# Sequence variation in a 70-residue minibinder against RecX

## The starting design

The target is the regulatory protein RecX from Leptotrichiaceae, possibly a single domain of it. RecX proteins are best known as modulators of the recombinase RecA.

Target sequence: MIIQKIKSNKLYLENDEVIDINPDIIHEFKLKSNMDISGIYTDIIKASIKNKAFYYIYLKSRTRYELLSKLKLKYFDKKELIEEVLDYLEENLYINDVDYAISYILSHKNSKTKNTMKLLQKGIKKQDIDEAYEDIPNDMEKEQLSEEVRKLKEKNYEDAKIILTLTRKGYRYNDIKENLKK

Starting minibinder sequence: MSDDEQAREDFREFMREQSRLLKLAEEAERNGNKFLYRKYLRVALIMGYLYLSGFHSISELIEFARRFLQ

This is the structural model for those sequences.
């Protein structure tokens, strides 16, 4: 595996492979044209994946699953190496699905049931979602539910319609009934 | 300003922003807010990596920090 050229933060190999790199990668591996990289190829690919992962994180916050999905599009045959990079990112606090979930819950005024479903769709494990909710004040959902009941009463909704509407938003029946007695 | 002078000024601005984020993390830790502590620390760590990668100006990294702390 021989480097053909290094240009514009890309590593061009004789086999027509092109690897995204950065100045730190060039310096770390002392990369030069006509260099044989067969012995360090895997290390270079992991460094490239890591560089791309930080670019995606720079653009926006992401769950582990979302980052895996983005990286597979660029490095589609490198899943094991991607997982190693993601483990590194988690171990060093660069990503954290529990913290992502906390941020999501604080910024989205939905029931616990609906937020949980959305976070599962983002690939966060149920265990991590449950851990995130341990940091959320218990009264926050109660206050949100109370406000939702008030809004529907102002629209002249009957109790049965209020119950149906809010169970569709993931609120528990007993909690809705308690708010209807107020 | 020469490239060397600009590089030294960029490093000082980076260090100032890192110090600010770490102070916010310490304040959050003293207040018992583990989530906010980790959030400030994570932004500082990511900003540090991105600065050393050489792809981003210090202005872009300060804006990244502001965007992700919202």
């Amino acid at each position: 595996m021989i480097i053909q050229k290094i240009k514009s933060n890309k590593l061009y190999l004789e086999n027509d492979e092109v690897i995204d790199i950065n100045p730190d990668i060039i310096h770390e591996f002392k990369l030069k044209s006509n260099m044989d990289i067969s012995g360090i190829y895997t290390d270079i690919i992991k460094a490239s994946i890591k560089n791309k992962a930080f670019y995606y994180i720079y653009l926006k916050s992401r769950t582990r699953y979302e980052l895996l999905s983005k990286l597979k599009l660029k490095y589609f045959d490198k899943k094991e190496l991607i997982e190693e990079v993601l483990d590194y990112l988690e171990e060093n606090l660069y990503i954290n699905d529990v913290d992502y979930a906390i941020s999501y819950i604080l910024s989205h005024k939905n029931s616990k049931t609906k937020n949980t479903m959305k976070l599962l769709q983002k690939g966060i494990k149920k265990q991590d979602i449950d851990e995130a909710y341990e940091d959320i004040p218990n009264d926050m959902e109660k206050e949100q539910l109370s406000e939702e009941v008030r809004k529907l009463k102002e629209k002249n909704y009957e109790d049965a319609k209020i119950i149906l509407t809010l169970t569709r938003k993931g609120y528990r029946y007993n909690d809705i009934k308690e708010n209807l007695k107020k | 300003m020469s490239d060397d002078e600009q590089a030294r000024e960029d490093f000082r601005e980076f260090m100032r922003e890192q110090s600010r984020l770490l102070k916010l993390a310490e304040e959050a830790e003293r207040n018992g807010n583990k989530f906010l502590y980790r959030k400030y620390l994570r932004v500082a760590l990511i900003m540090g990596y991105l600065y050393l990668s050489g792809f981003h100006s210090i202005s872009e990294l300060i804006e990244f920090a502001r965007r992700f702390l919202q």

All structures and outcomes here come from computation, not measurement, and the binding effects remain estimates until experiments test them.

The starting design places most of its contacts on its second helix. At one end, Phe35 lies against the target's Asp99, Ile102 and Ser103, while Arg38 and Arg42 both form salt bridges with target Asp99. Arg42 also touches target Tyr94, as does Leu45. Further along, Ile46 meets target Phe54, Ile57 and Tyr94; Tyr49 covers target Lys50 and Phe54; and Leu50 sits against target Phe54 and Tyr58. In the following loop, Phe55 contacts the target's Asn9, Asn22 and Pro23, and His56 touches target Tyr58. The third helix adds Phe64, against target Tyr58, and Arg67, whose side chain hydrogen-bonds to the backbone of that same tyrosine.

Each variant below is built on the working design, meaning the best design so far, and is compared with it.

## 1. Phe35 and Glu60

This variant has tyrosine in place of Phe35 and aspartate in place of Glu60. Phe35 rests on target Asp99, Ile102 and Ser103; Glu60, on the third helix, only grazes target Tyr58. Predicted binding is essentially unchanged, and the working design stays as it is. Both new residues keep the old contacts, probably because each substitution is conservative: one aromatic ring for another, one acid for another.

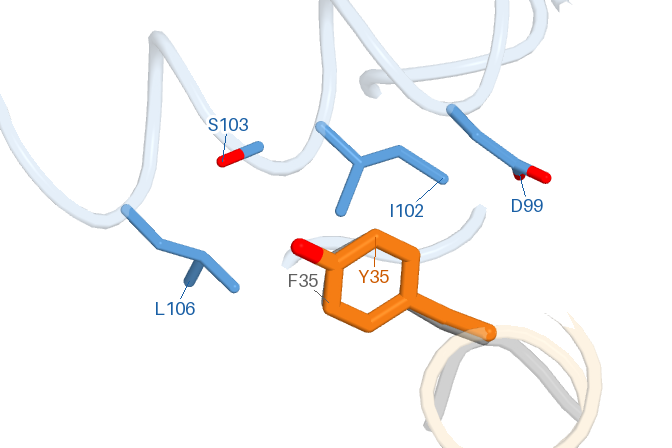
Tyrosine in place of Phe35 near target Asp99, Ile102, Ser103 and Leu106 (old side chain gray, new one orange, target residues blue). Dashes in these pictures mark polar contacts in a single prediction; a bond that most other predictions lack is treated as absent in the text.

## 2. Arg38 and Tyr49

Here histidine is in place of Arg38, which pairs with target Asp99, and leucine is in place of Tyr49, which lies over target Lys50 and Phe54. The variant underperforms the working design in silico by a wide margin and is set aside. Its placement is not predicted reliably, so no new contacts can be read. Histidine is shorter than arginine and often uncharged, which may weaken the pairing with Asp99, but the leucine could equally contribute.

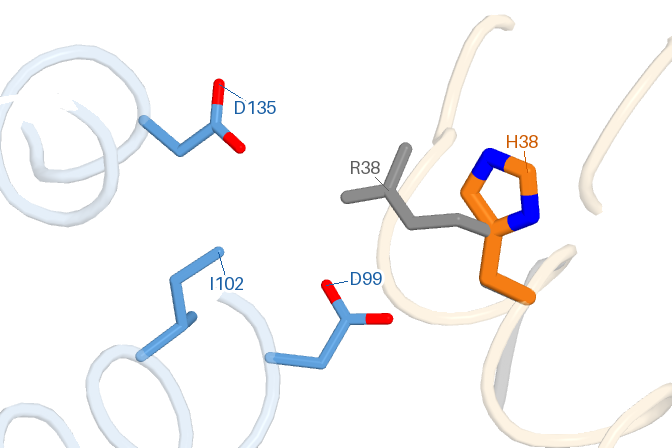
Histidine in place of Arg38, laid onto the earlier design's pose, with target Asp99, Ile102 and Asp135.

## 3. Leu50 and Arg67

Phenylalanine is in place of Leu50, which sits against target Phe54 and Tyr58, and leucine is in place of Arg67, which hydrogen-bonds to the backbone of target Tyr58. Predicted binding is greatly reduced, and the working design is retained. Phe50 still reaches both target aromatics, but Leu67 holds no lasting contact. Nearby, the binder's Tyr49 gains a hydrogen bond to target Asn51 and loses its packing on Lys50. A leucine side chain cannot replace arginine's hydrogen bond, a plausible part of the loss, though the two substitutions are not separated.

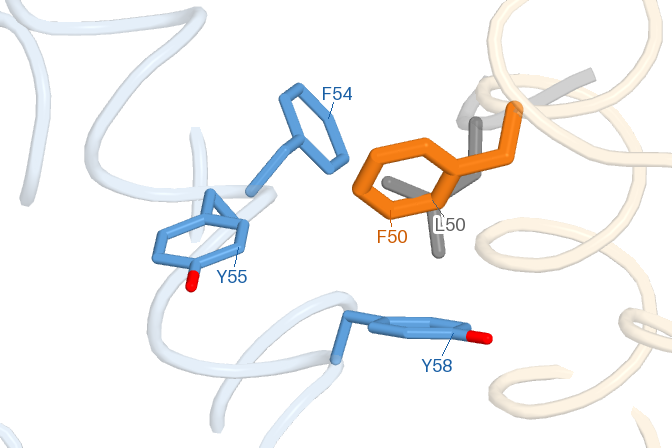
Phenylalanine in place of Leu50 beside target Phe54, Tyr55 and Tyr58.

## 4. Glu60 and Phe64

The next variant has threonine in place of Glu60, a marginal neighbor of target Tyr58, and tyrosine in place of Phe64, which lies directly against that residue. In silico, it falls far short of the working design, which carries on unaltered. Yet Tyr64 keeps its contact with target Tyr58, and Thr60 makes a firmer one than Glu60 did. The contacts therefore do not explain the result.

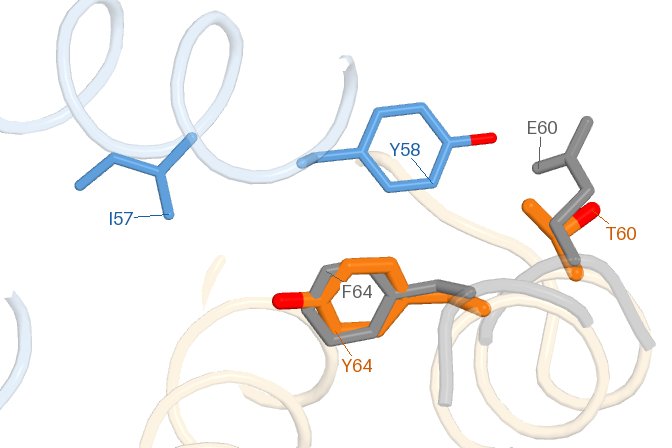
Tyrosine in place of Phe64 and threonine in place of Glu60, near target Ile57 and Tyr58.

## 5. Arg38 and Ile46

Aspartate is in place of Arg38, the salt-bridge partner of target Asp99, and phenylalanine is in place of Ile46, which nestles among target Phe54, Ile57 and Tyr94. Predicted binding drops sharply, so neither substitution is kept. The model gives no dependable placement for the variant. An aspartate facing target Asp99 would set like charges against each other, a likely burden, although the bulkier Phe46 may add its own.

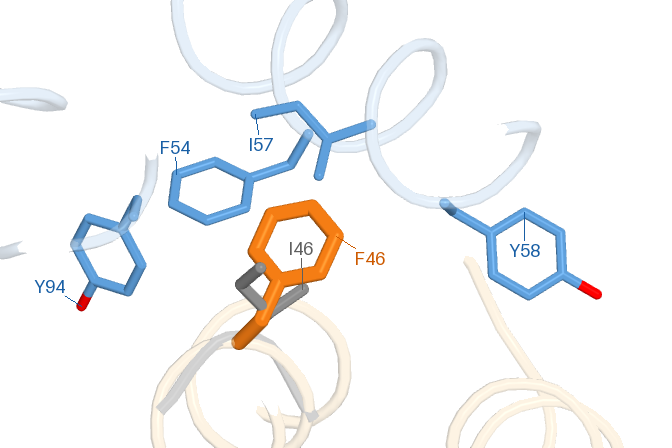
Phenylalanine in place of Ile46, laid onto the earlier design's pose, with target Phe54, Ile57, Tyr58 and Tyr94.

## 6. Arg38 and Leu45

In this variant, glutamate is in place of Arg38 and tyrosine is in place of Leu45. The arginine pairs with target Asp99; the leucine touches target Tyr94. The variant underperforms by a large margin in silico, leaving the working design in place. Its interface is too uncertain to interpret. Glutamate, like aspartate, would bring negative charge toward Asp99, but the effect of the larger, more polar Tyr45 cannot be told apart from it.

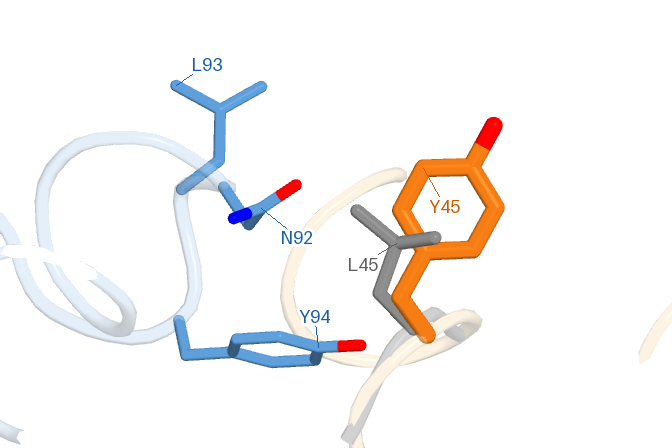
Tyrosine in place of Leu45, laid onto the earlier design's pose, near target Asn92, Leu93 and Tyr94.

## 7. Arg42 and Phe55

Tryptophan is in place of Arg42, which touches target Tyr94 and forms a salt bridge with target Asp99. Glutamine is in place of Phe55, the loop residue set against target Asn9, Asn22 and Pro23. The predicted loss of binding is large, and the working design does not change. No trustworthy pose emerges. Tryptophan carries no charge to pair with Asp99, which may matter here, but the pair alone cannot show whether Gln55 also hurts.

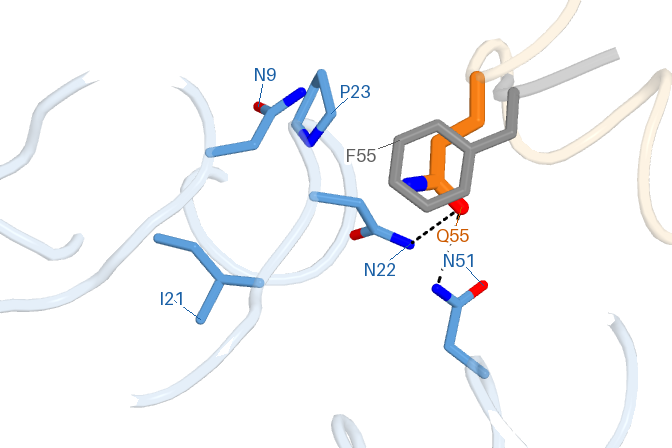
Glutamine in place of Phe55 near target Asn9, Ile21, Asn22, Pro23 and Asn51.

## 8. Phe35 and Phe55

Tyrosine is again in place of Phe35, on target Asp99, Ile102 and Ser103, now alongside glutamine in place of Phe55, on target Asn9, Asn22 and Pro23. The variant performs about as well as the working design in silico, and nothing is carried forward. The binder is predicted in a different pose, where Tyr35 has no lasting contact and Gln55 lies against target Ser107. With the pose altered, the individual contacts say little about why binding holds level.

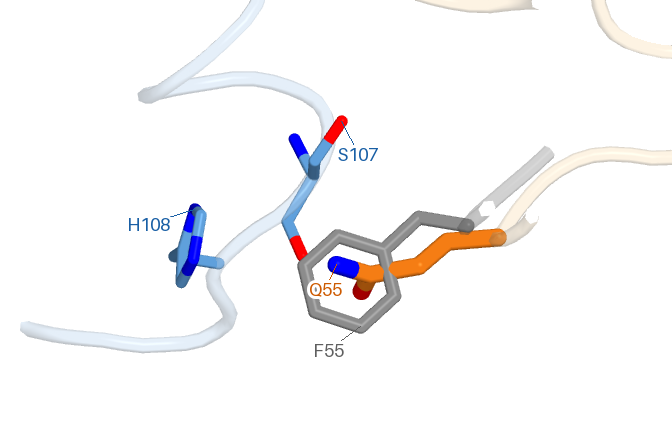
Glutamine in place of Phe55 near target Ser107 and His108, with the old binder laid onto the new pose.

## 9. Leu41 and Arg42

This variant has lysine in place of Leu41, which lies at the fringe of target Leu93, and glutamate in place of Arg42, which contacts target Tyr94 and pairs with target Asp99. It underperforms heavily in silico, and the working design is kept. The predicted placement is unreliable. Reversing the charge at position 42 would oppose Asp99 where arginine attracts it, a probable contributor, with the share of Lys41 unknown.

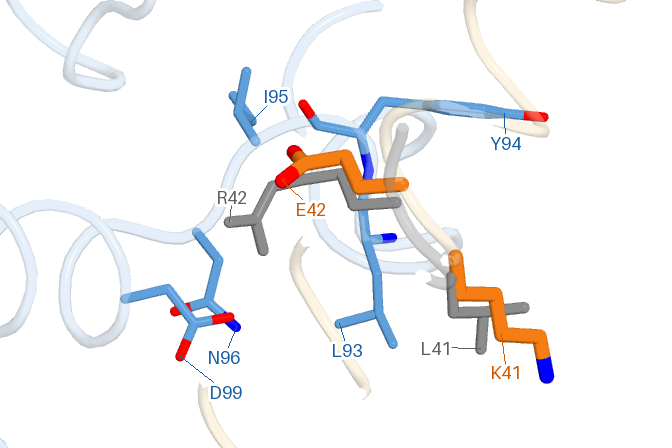
Glutamate in place of Arg42 and lysine in place of Leu41, near target Leu93, Tyr94, Ile95, Asn96 and Asp99.

## 10. Arg38 and Ile46

Lysine is in place of Arg38, the partner of target Asp99, and tyrosine is in place of Ile46, which contacts target Phe54, Ile57 and Tyr94. Predicted binding is much reduced; both substitutions are dropped. Once more the pose cannot be trusted. Because lysine preserves the positive charge, loss of charge is not an explanation here. The larger, polar tyrosine may fit poorly among apolar neighbors, but this remains a guess.

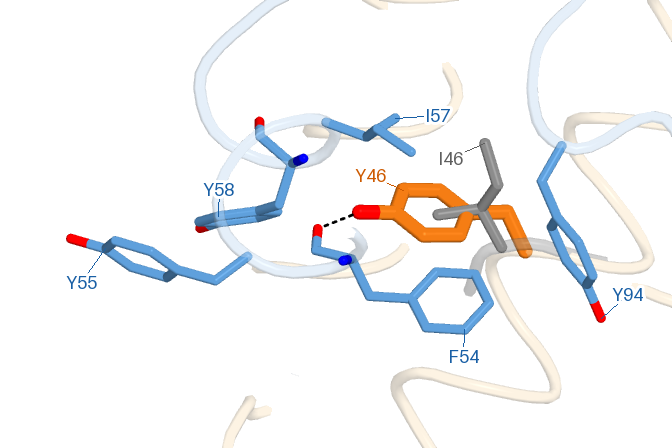
Tyrosine in place of Ile46 near target Phe54, Tyr55, Ile57, Tyr58 and Tyr94.

## 11. Ser53 and Phe55

Threonine is in place of Ser53, at the end of the second helix and only lightly in touch with target Asn22 and Asp24. Glutamine is in place of Phe55, which covers target Asn9, Asn22 and Pro23. This variant outperforms the working design in silico and replaces it, so Thr53 and Gln55 are carried forward. Gln55 now touches only target Asn22, while Thr53 makes slight contacts with target Asn22, Pro23, Asp24 and Asn51. A polar glutamine may suit this asparagine-containing edge better than an exposed aromatic ring, though the two substitutions share the gain.

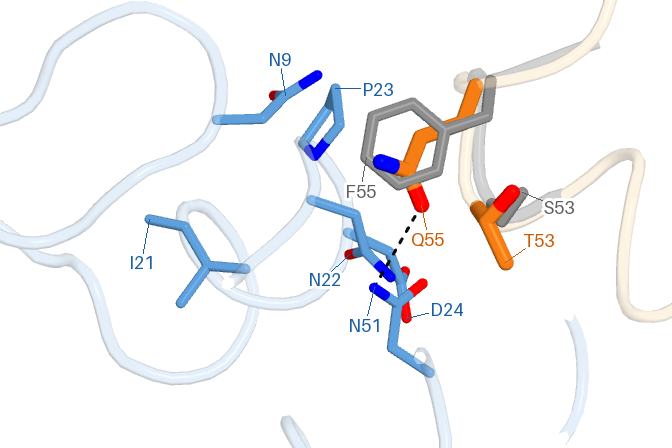
Glutamine in place of Phe55 and threonine in place of Ser53, near target Asn9, Ile21, Asn22, Pro23, Asp24 and Asn51.

## 12. Arg42 and Gly54

Methionine is in place of Arg42, which in the new working design also hydrogen-bonds to the backbone of target Leu93, besides touching Tyr94 and pairing with Asp99. Isoleucine is in place of Gly54, a loop residue just brushing target Pro23. Predicted binding falls steeply, and the working design stands. The variant has no reliable pose. Methionine can supply neither the charge nor the hydrogen bond of arginine, a likely handicap, while the bulk added at position 54 may also interfere.

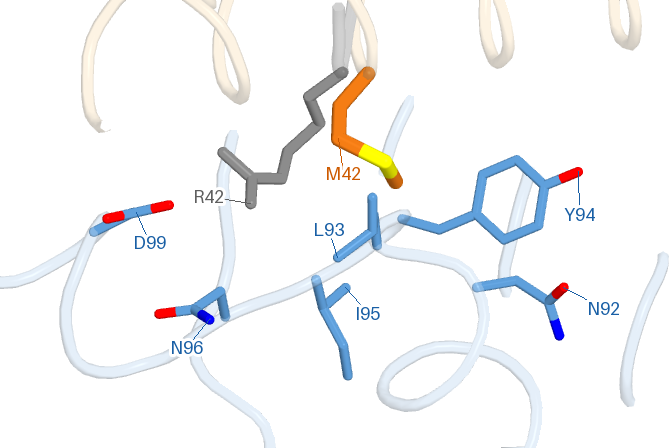
Methionine in place of Arg42, laid onto the earlier design's pose, near target Asn92, Leu93, Tyr94, Ile95, Asn96 and Asp99.

## 13. Ile62 and Phe64

Alanine is in place of Ile62, a third-helix residue without lasting target contact, and tyrosine is in place of Phe64, which rests on target Tyr58. The variant underperforms the working design in silico, clearly but not drastically, and is not adopted. Tyr64 still meets target Tyr58, and Ala62 remains out of contact. The interface offers no explanation; a smaller side chain at position 62 might affect the binder's own packing.

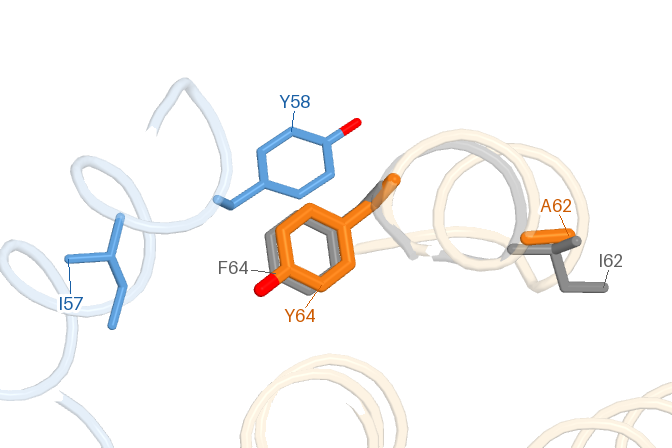
Tyrosine in place of Phe64 and alanine in place of Ile62, near target Ile57 and Tyr58.

## 14. Glu60 and Phe64

Leucine is in place of Glu60, at the margin of target Tyr58, and threonine is in place of Phe64, which lies against that tyrosine. Predicted binding is reduced, and the working design remains. Leu60 has no lasting contact, whereas Thr64 touches target Tyr58 and Leu59. Elsewhere, Ile46 and Met47 gain contact with Tyr58, but Arg38 and Arg42 lose packing against Asp99, and Tyr49 loses Lys50. Threonine offers less apolar surface than phenylalanine, which may loosen the fit.

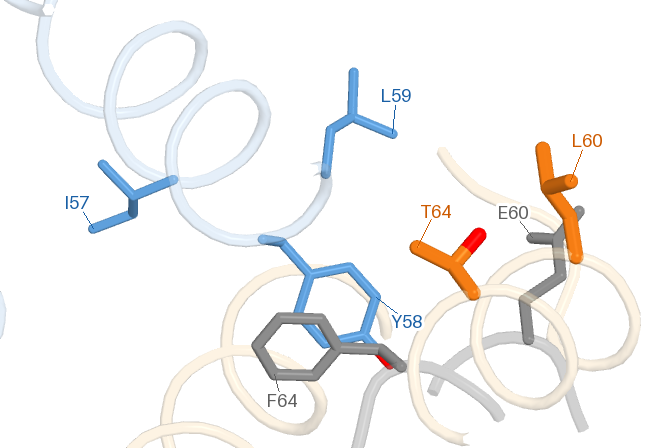
Threonine in place of Phe64 and leucine in place of Glu60, near target Ile57, Tyr58 and Leu59.

## 15. Tyr49 and Leu52

Glutamate is in place of Tyr49, which covers target Lys50 and Phe54, and lysine is in place of Leu52, which has only a faint contact with target Asp24. The variant outperforms the working design in silico and becomes the new one, carrying Glu49 and Lys52 forward. Glu49 forms a salt bridge with target Lys50, hydrogen-bonds to target Tyr94 and still touches Phe54; Lys52 stays marginal near Asp24. The opposite charges of Glu49 and Lys50 probably help, although Lys52 may share the credit.

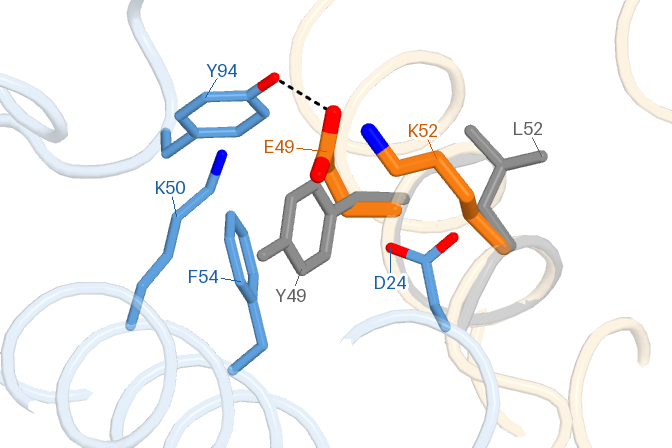
Glutamate in place of Tyr49 and lysine in place of Leu52, near target Asp24, Lys50, Phe54 and Tyr94.

## 16. Arg38 and Leu41

Glycine is in place of Arg38, which contacts target Leu93 and forms a salt bridge with target Asp99. Valine is in place of Leu41, which now lies against target Leu93. In silico, the variant underperforms, and the working design is kept. Neither new residue holds a lasting target contact; Arg42 and Leu45 also lose Leu93, while Glu60 gains contact with Tyr58. Glycine has no side chain to reach Asp99, a reasonable cause, but the shorter valine may contribute.

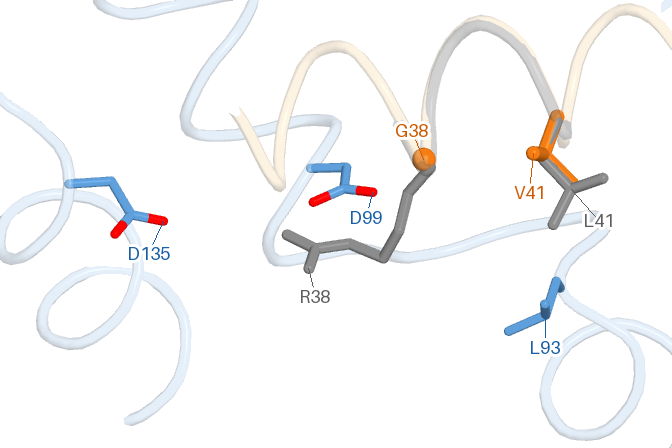
Glycine in place of Arg38 and valine in place of Leu41, near target Leu93, Asp99 and Asp135.

## 17. Glu49 and Leu50

Phenylalanine is in place of Glu49, which pairs with target Lys50 and hydrogen-bonds to target Tyr94, and tryptophan is in place of Leu50, set against target Phe54 and Tyr58. Predicted binding is greatly reduced, so the working design persists. Phe49 still covers Lys50 and Phe54 but loses Tyr94, and Trp50 reaches Ile57 as well as its old partners. Lys52 gains a salt bridge with Asp24, and Ile46 trades Ile57 for Tyr94. An uncharged ring cannot replace Glu49's salt bridge, which may outweigh the added contacts; Trp50's own effect is unresolved.

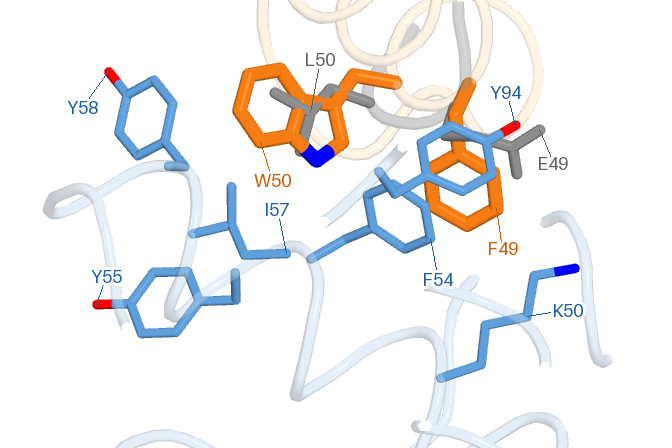
Phenylalanine in place of Glu49 and tryptophan in place of Leu50, near target Lys50, Phe54, Tyr55, Ile57, Tyr58 and Tyr94.

## 18. Phe35 and Leu50

Leucine is in place of Phe35, on target Asp99, Ile102 and Ser103, and valine is in place of Leu50, on target Phe54 and Tyr58. The variant underperforms by a large margin in silico and is not carried forward. Leu35 loses Ser103 and Val50 loses Phe54. Arg42 also gives up packing on Leu93 and Asp99, and Leu45 gives up Leu93, while Phe68 gains Ser61. Both new side chains are smaller, which probably leaves the surface less well covered.

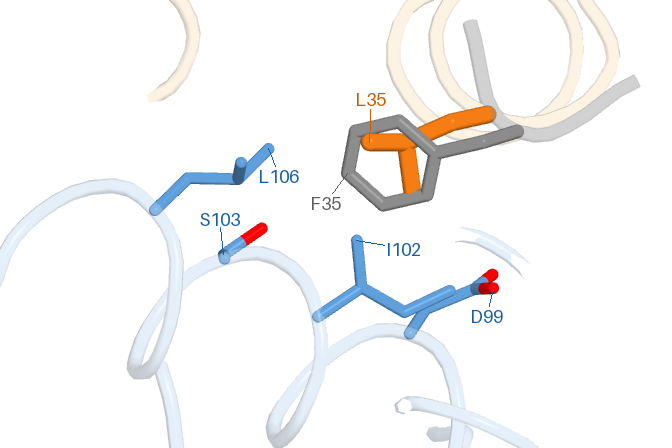
Leucine in place of Phe35 near target Asp99, Ile102, Ser103 and Leu106.

## The overall best design

The best design is the variant from section 15. It differs from the starting design by glutamate at position 49, lysine at 52, threonine at 53 and glutamine at 55, and its predicted binding is far better than that of the start.

Final minibinder sequence: MSDDEQAREDFREFMREQSRLLKLAEEAERNGNKFLYRKYLRVALIMGELYKTGQHSISELIEFARRFLQ

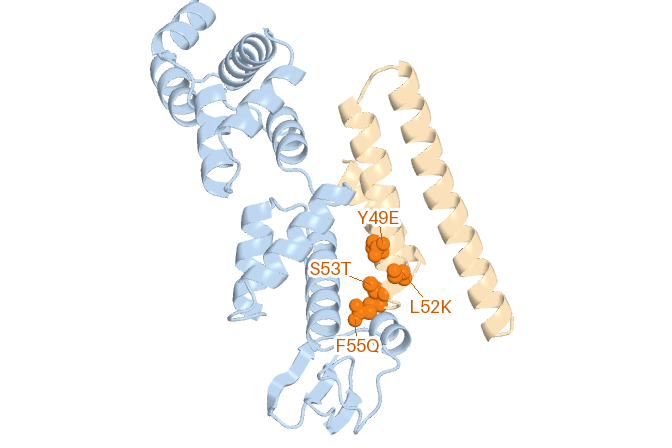
The whole final complex, with the target pale blue, the binder pale orange and the side chains that differ from the start shown as orange spheres.

## What this target wants from a binder

The predictions favor a second helix that combines positive charge at one end with compact apolar residues farther along. Arg38 and Arg42 both face target Asp99, and every variant that replaces either one loses predicted binding. Acidic, neutral and, at position 38, even lysine replacements all fail, but always beside a second substitution, so the preference for arginine is strong without being isolated.

Position 35 favors an aromatic side chain against target Asp99, Ile102 and Ser103. Tyrosine is tolerated there in two pairings; leucine appears only in a losing pair. Leucine at 50 and isoleucine at 46 suit the patch formed by target Phe54, Ile57, Tyr58 and Tyr94. Larger aromatics at either position, and smaller valine at 50, accompany large losses, again never alone. Leu41 and Leu45 supply apolar contact near target Leu93 and Tyr94, and their replacements also appear only in losing pairs.

At position 49, an acid facing target Lys50 is the favored choice, with lysine at 52 as its untested partner in that gain. At the loop, glutamine at 55 is compatible with improvement when threonine occupies 53, so a large aromatic is not required against target Asn22.

On the third helix, Phe64 is best left against target Tyr58: tyrosine and threonine there both come with losses, though the contacts do not fully show why. Arg67 is worth keeping for its hydrogen bond to the Tyr58 backbone, on the evidence of one paired variant. Above all, the predictions advise against placing negative charge opposite Asp99, or trading a specific charge pairing for mere bulk.